The target is the phosphohistidine phosphatase SixA.

Target sequence: MRRLMLLRHAKTETDAPSGRDQDRRLDDRGHKDAARMGDWIATHPPFPDTVLVSHAARARQTWDIAWEAMKDRVPPPQVEILPELYGADPAVILDTIRTATAPADPKQLLLVGHNPGMHEVALMLIGGGDPDGAKALGHNLPTAGLAIFDFDVKDWDDVAYRRGKLVLFVSPKLLR

Starting binder: LIEEFKTKEEAREYFKKKFAEQLEELLRRLRAGENPKVVEQLIKELFAEGREIMRQIRQEFERR

Predicted structure:
């Protein structure tokens, strides 16, 4: 049994001082939402063993702020910053998931990434589970939204579309 | 070396064990304070290598 957690980065400023999209940072709402989701994760075990984060500033900030809210209650995961997750389409995201077994062999894997690819892959992974969550996810994966899937597999390489049990869909809006 | 395995599962288990042993040793060195910047870079490289090997295993056995 392996758990996948898909987190869309939190809300951002429209522009970055550098003019580059990858450098756009979280706005004030995004900071609050990232902390809220970190607190949520820290109060709903099992906790991530490996975290794969897009190298975009907004994704790194989302994880860093979430981790700050968790660090006194949660064992530290292995964290990787992955350029390939920046603006990744569903196939790239699935490949990243499927290559996650070595070296740490995580049982709980968290990805922090971007729409539309994160939303699209989340929908494509659904094979069953929470019907209300699936309906809500069908409408959107919002900033700082979190989709949680269980897969009955022994290796991340065996993860495939339509094989995930959607356990939960949660977001800062739903938690207010 | 990947093509020498009969099944995908055998290849995955071999490399999973190999990389886990390497990671444990690097983490031991890091906890011991041995060249922390160098060891952190080696850990990063090990994770990247692990992803690439798992990808190559999948590709090899999908061709058969």
């Amino acid at each position: 049994m392996r758990r996948l957690m898909l987190l869309r980065h939190a809300k951002t400023e429209t522009d970055a001082p550098s003019g580059r999209d990858q450098d756009r940072r979280l706005d004030d709402r995004g900071h609050k939402d990232a902390a809220r989701m970190g607190d949520w994760i820290a109060t709903h075990p099992p906790f991530p063993d490996t975290v794969l984060v897009s190298h975009a500033a907004r994704a790194r900030q989302t994880w860093d702020i979430a981790w700050e809210a968790m660090k006194d209650r949660v064992p530290p995961p292995q964290v990787e910053i992955l350029p390939e997750l920046y603006g990744a389409d569903p196939a790239v995201i699935l490949d990243t998931i499927r290559t996650a077994t070595a070296p740490a062999d995580p049982k709980q894997l968290l990805l922090v990434g971007h729409n539309p690819g994160m939303h699209e892959v989340a929908l494509m992974l659904i094979g069953g589970g929470d019907p209300d969550g699936a309906k809500a996810l069908g409408h959107n994966l919002p900033t700082a939204g979190l989709a949680i899937f269980d897969f009955d597999v022994k290796d991340w390489d065996d993860v495939a579309y339509r094989r995930g049990k959607l356990v939960l869909f949660v977001s800062p809006k739903l938690l207010r | 070396l990947i093509e020498e395995f009969k099944t995908k599962e055998e290849a995955r288990e071999y490399f999973k064990k190999k990389f886990a042993e390497q990671l444990e040793e690097l983490l031991r060195r890091l906890r011991a304070g041995e060249n922390p910047k160098v060891v952190e870079q080696l850990i990063k490289e090990l994770f990247a290598e692990g992803r690439e090997i798992m990808r190559q295993i999948r590709q090899e056995f999908e061709r058969r």

All structures and binding changes here come from computer predictions, not measurements.

## Step 1

Q: The binder's A20 grazes target P103, and its L46 rests against it. Are A to I at position 20 and L to I at position 46 a predicted downgrade from the starting design?

A: Yes, a large one, with no reliable placement on the target. Branching near the backbone may fit poorly around the proline, though neither replacement can be blamed individually.

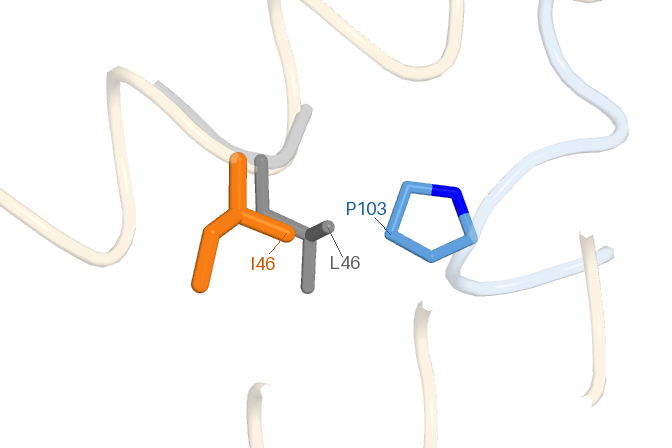
L to I at position 46 beside P103, with the old side chain gray, the new one orange and target residues blue. Only one of the repeated predictions is pictured each time, with dashes for its possible hydrogen bonds; the text follows the consensus of the predictions, so the two can differ.

## Step 2

Q: Binder L23 touches target P103 and A104, while R51 forms a salt bridge with target E80 and lies against T99. Rank L to M at position 23 plus R to N at position 51 against the incumbent, our best design so far: which is predicted to bind more strongly?

A: The incumbent, by far. The variant's position is uncertain. Asparagine lacks arginine's reach and charge, but methionine may also contribute.

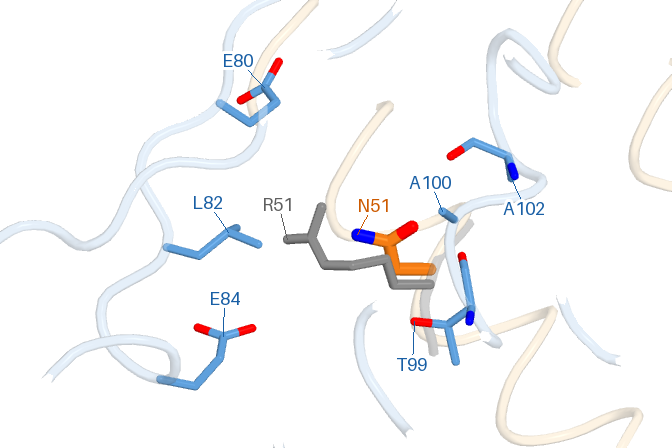
R to N at position 51, near target E80 and T99.

## Step 3

Q: Binder L46 meets target P103, and F47 covers Q78, E80, P103 and A104. Suppose we could order L to V at position 46 with F to L at position 47. Should we expect better or worse binding?

A: Worse. V46 hardly reaches P103, L47 misses A104, and binder F19 and L23 lose target A102 and A104, respectively. The smaller pair probably underfills this patch.

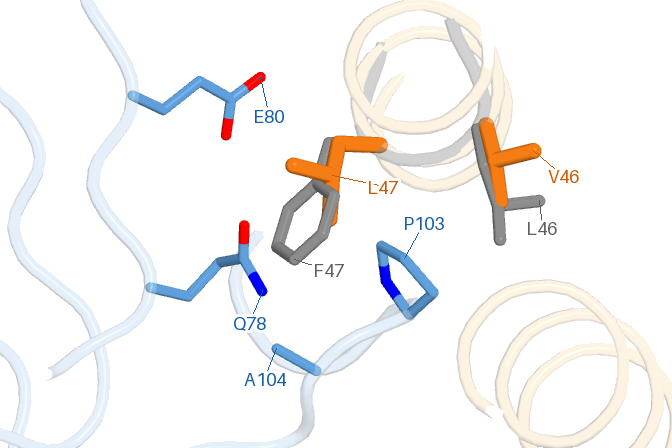
L to V at position 46 and F to L at position 47, with target Q78, E80, P103 and A104.

## Step 4

Q: Binder A20 only brushes target P103. Does A to Y at position 20 reduce the predicted hold?

A: Yes, the hold weakens. Tyrosine also merely skims P103, while binder F19 loses target A102 and L23 loses A104. Its bulk seems to disturb neighbours without adding useful contact.

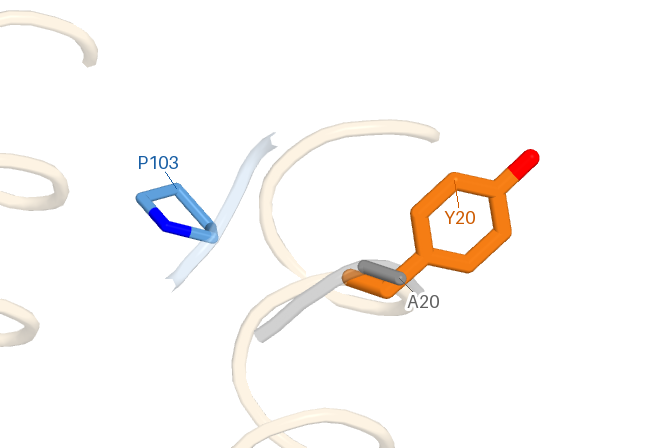
A to Y at position 20, beside target P103.

## Step 5

Q: Consider G to S at position 50, where the binder's glycine scarcely meets target A102. Does it raise, lower or preserve predicted binding?

A: It raises it, and the variant becomes the incumbent. S50 settles against A102, and binder R51 gains contact with target L82. A small side chain plausibly fills a gap and steadies the helix.

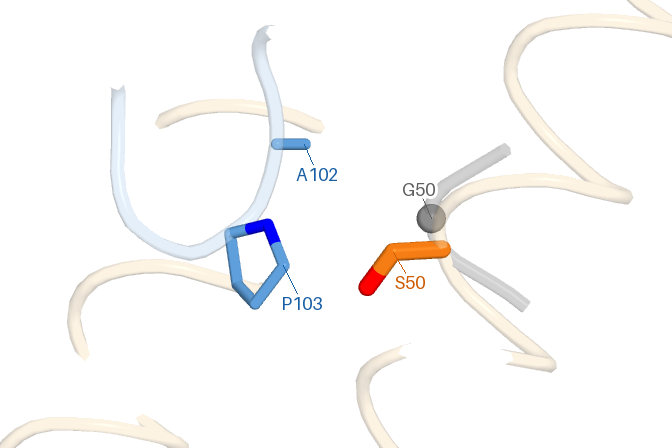
G to S at position 50, with target A102 and P103.

## Step 6

Q: Binder F19 touches target A102 and P103; F47 spans Q78, E80, P103 and A104. Are F to L at position 19 and F to Y at position 47 a predicted downgrade?

A: No, an upgrade, and both are carried forward. L19 keeps only P103, while Y47 keeps the old ring's partners. A hydroxyl may suit the polar Q78 and E80, but the contacts neither explain the gain nor assign the credit.

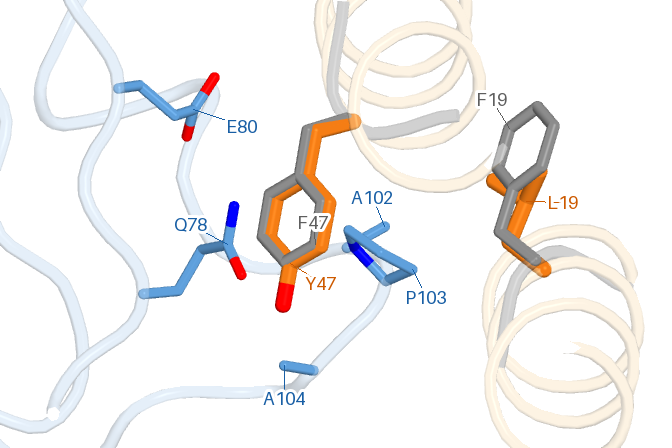
F to L at position 19 and F to Y at position 47, with target Q78, E80 and A102 to A104.

## Step 7

Q: Binder R51 pairs with target E80 and leans on T99. Rank R to I at position 51 against the incumbent: which should bind more strongly?

A: The incumbent is predicted to. I51 touches target L82 and T99, but the salt bridge disappears and binder Y47 loses target Q78. Nonpolar contact apparently cannot replace the charge pair.

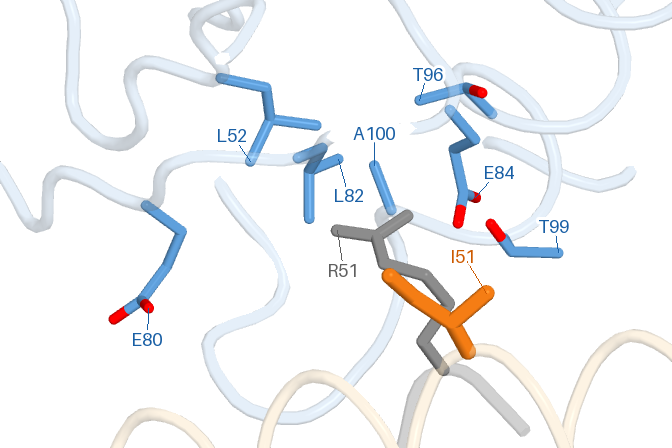
R to I at position 51, near target E80, L82 and T99.

## Step 8

Q: Binder Y47 lies across target Q78, E80, P103 and A104. If we order Y to I at position 47, should we expect better or worse binding?

A: Much worse. Isoleucine retains only E80 and P103. A compact, branched side chain probably cannot cover this surface as a flat ring does.

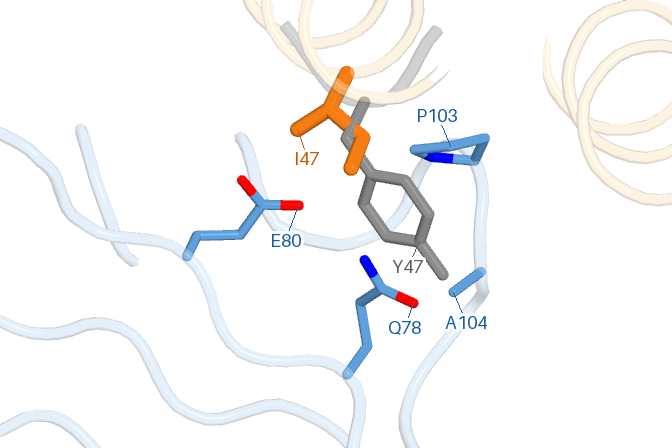
Y to I at position 47, with target Q78, E80, P103 and A104.

## Step 9

Q: Binder Y47 covers that same patch, and R51 engages target E80 and T99. Do Y to G at position 47 and R to E at position 51 reduce the modelled hold?

A: Yes, sharply, and the binder docks differently. E51 now touches target Y161 and pairs with R162, which G47 grazes. Losing the ring while facing E80 with a like charge probably undermines the original arrangement.

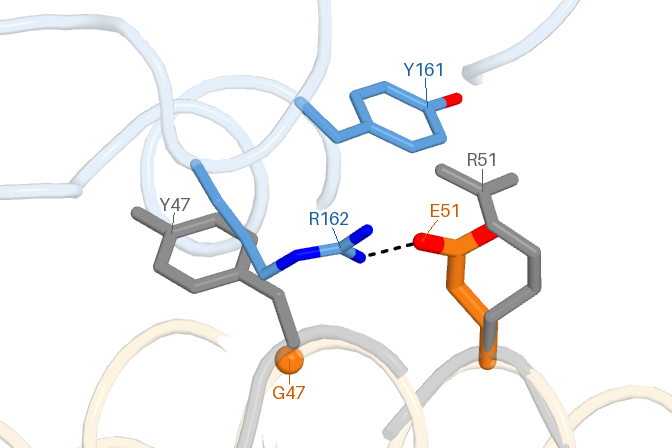
Y to G at position 47 and R to E at position 51 by target Y161 and R162, with the old binder laid onto the new pose.

## Step 10

Q: Binder Y47 spans target Q78, E80, P103 and A104, and M54 touches T99 and A102. Consider Y to F at position 47 with M to F at position 54. Does predicted binding rise, fall or hold?

A: It falls. F47 keeps the same partners, F54 loses T99, and binder S50 trades its snug contact with target A102 for a backbone hydrogen bond. Either the missing hydroxyl or the bulky ring at 54 could be responsible.

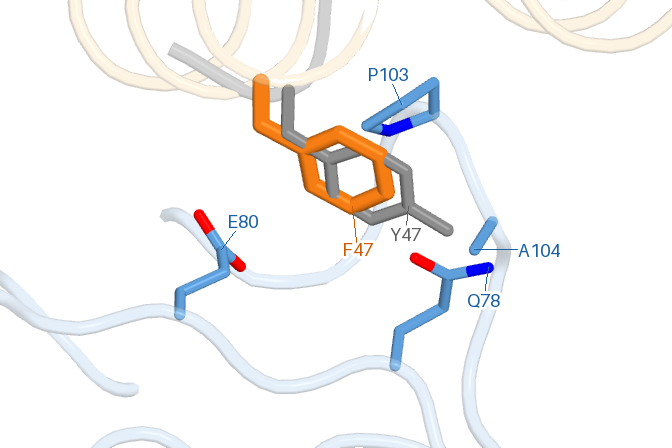
Y to F at position 47, with target Q78, E80, P103 and A104.

## Step 11

Q: Is Y to S at position 47, removing the binder's ring from target Q78, E80, P103 and A104, a predicted downgrade?

A: Yes, a downgrade. Serine hydrogen-bonds to E80 but gives up the broad contact, suggesting that a hydroxyl alone is insufficient. That bond may explain why it suffers less than isoleucine.

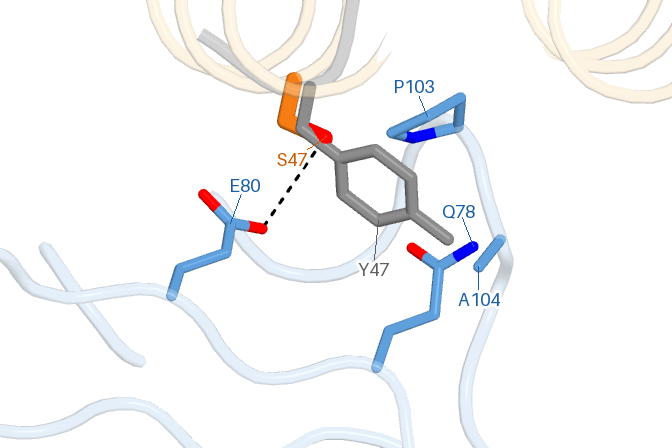
Y to S at position 47, with target Q78, E80, P103 and A104.

## Step 12

Q: Binder L23 sits against target P103 and A104. Rank L to E at position 23 against the incumbent: which looks stronger in the prediction?

A: The incumbent, by a wide margin. E23 keeps only P103, and binder L46 loses that proline, although Y47 gains a hydrogen bond to target Q78. A charge likely disrupts this nonpolar cluster.

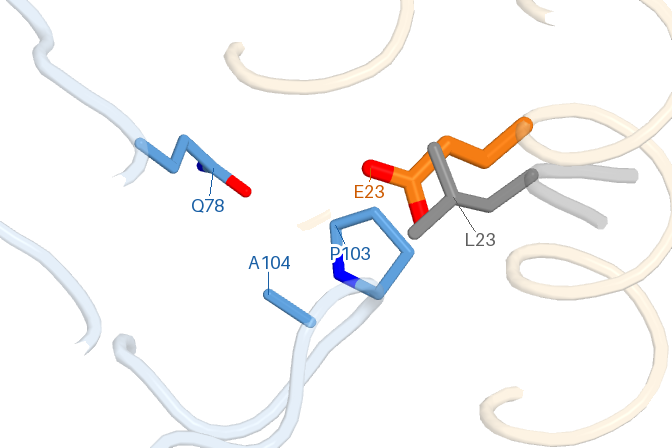
L to E at position 23, with target Q78, P103 and A104.

## Step 13

Q: Binder K8 pairs with target D157 but also approaches the positive R98. Would ordering K to F at position 8 buy better or worse predicted binding?

A: Neither; it is about the same, so K8 stays. F8 rests on D157. Lost attraction may be offset by relieved repulsion and the ring's contact.

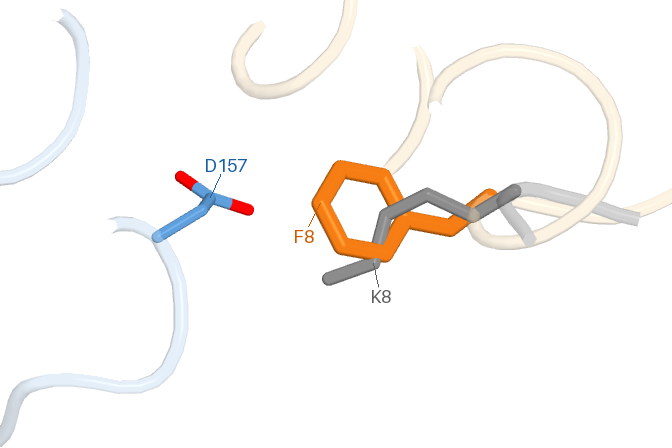
K to F at position 8, beside target D157.

## Step 14

Q: Binder M54 touches target T99 and A102. Does M to V at position 54 reduce the predicted hold?

A: No, the hold becomes firmer, giving a new incumbent. V54 keeps T99 and exchanges A102 for D157. Binder R12 regains a salt bridge to target D158, while K8 loses its bridge to D157. Compact valine may seat the helix better; the R12 bridge also returns in poorer variants, so it explains little.

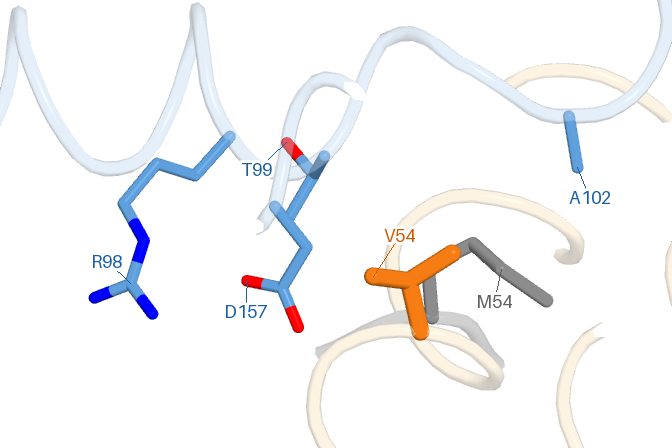
M to V at position 54, with target R98, T99, A102 and D157.

## Step 15

Q: Consider K to L at position 18, where the binder makes no lasting target contact. Does it raise, lower or preserve predicted binding?

A: It preserves it, and the incumbent stands. Leucine makes no lasting contact either, which probably explains the indifference.

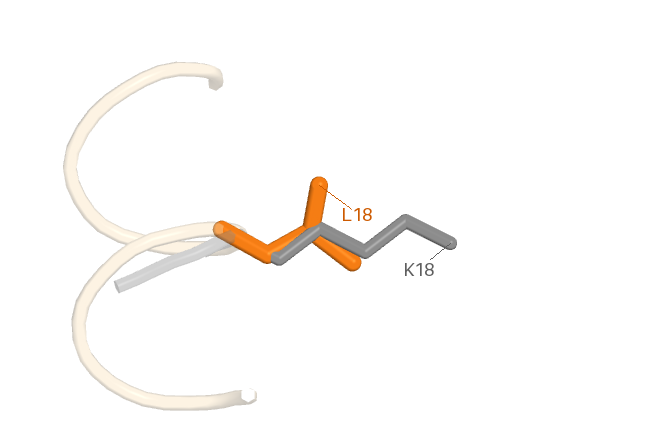
K to L at position 18, with no target residue near enough to draw.

## Step 16

Q: Binder R51 now pairs with target E80, lies along T99, and hydrogen-bonds to T99 and the backbone of T96. Is R to T at position 51 a predicted downgrade?

A: Yes, a severe one, with no dependable docking. Threonine is presumably too short for this network and offers E80 no charge.

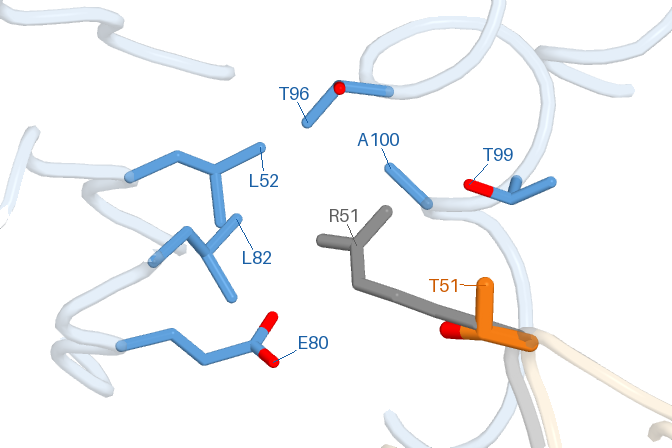
R to T at position 51 near target E80, T96 and T99, with the variant laid onto the earlier pose.

## Step 17

Q: Binder R12 forms salt bridges with target D155, D157 and D158, and L46 touches P103. Rank R to E at position 12 plus L to F at position 46 against the incumbent: which is predicted to bind more strongly?

A: The incumbent, by far. The variant finds no convincing placement. Glutamate would repel the aspartates and phenylalanine might crowd the proline, but their effects cannot be separated.

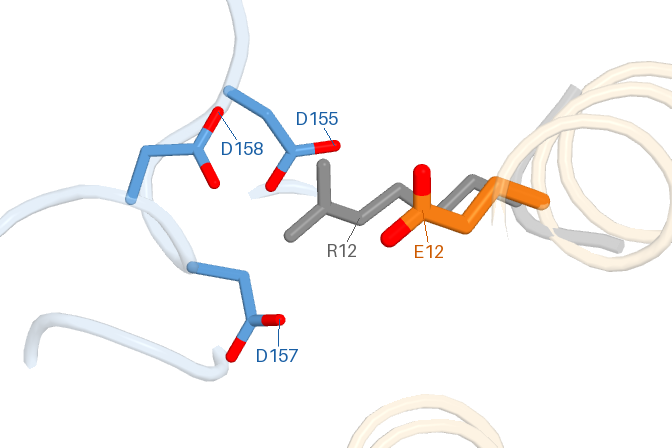
R to E at position 12, with target D155, D157 and D158.

## What the target wants

The best design carries F to L at position 19, F to Y at position 47, G to S at position 50 and M to V at position 54. It is predicted to bind far better than the start, with a confidently modelled interface.

Final binder: LIEEFKTKEEAREYFKKKLAEQLEELLRRLRAGENPKVVEQLIKELYAESREIVRQIRQEFERR

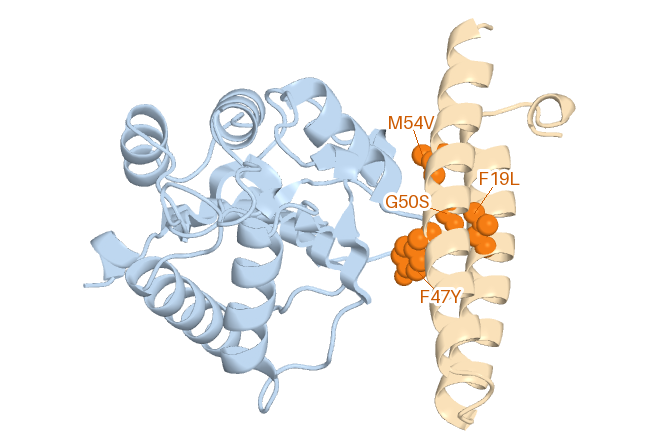
The final complex, with the target pale blue, the binder pale orange and side chains that differ from the start as orange spheres.

The predictions favor nonpolar cover for the target's A102 to A104 loop: leucines at binder positions 19, 23 and 46, and an aromatic ring at 47 extending to target Q78 and E80. They favor small side chains alongside, with alanine at 20, serine at 50 against target A102, and valine at 54 against T99.

Around this core, they favor arginine at binder position 51 for target E80, T96 and T99. Binder R12 meets the target's D155, D157 and D158, while R55 and R58 pair with D95, though R12 is never varied alone and the other two are untested. Binder positions 8 and 18 each tolerate a nonpolar replacement.

The predictions argue against bulk at binder position 20, a negative charge at 23, losing the ring at 47, and shorter, uncharged side chains at 51.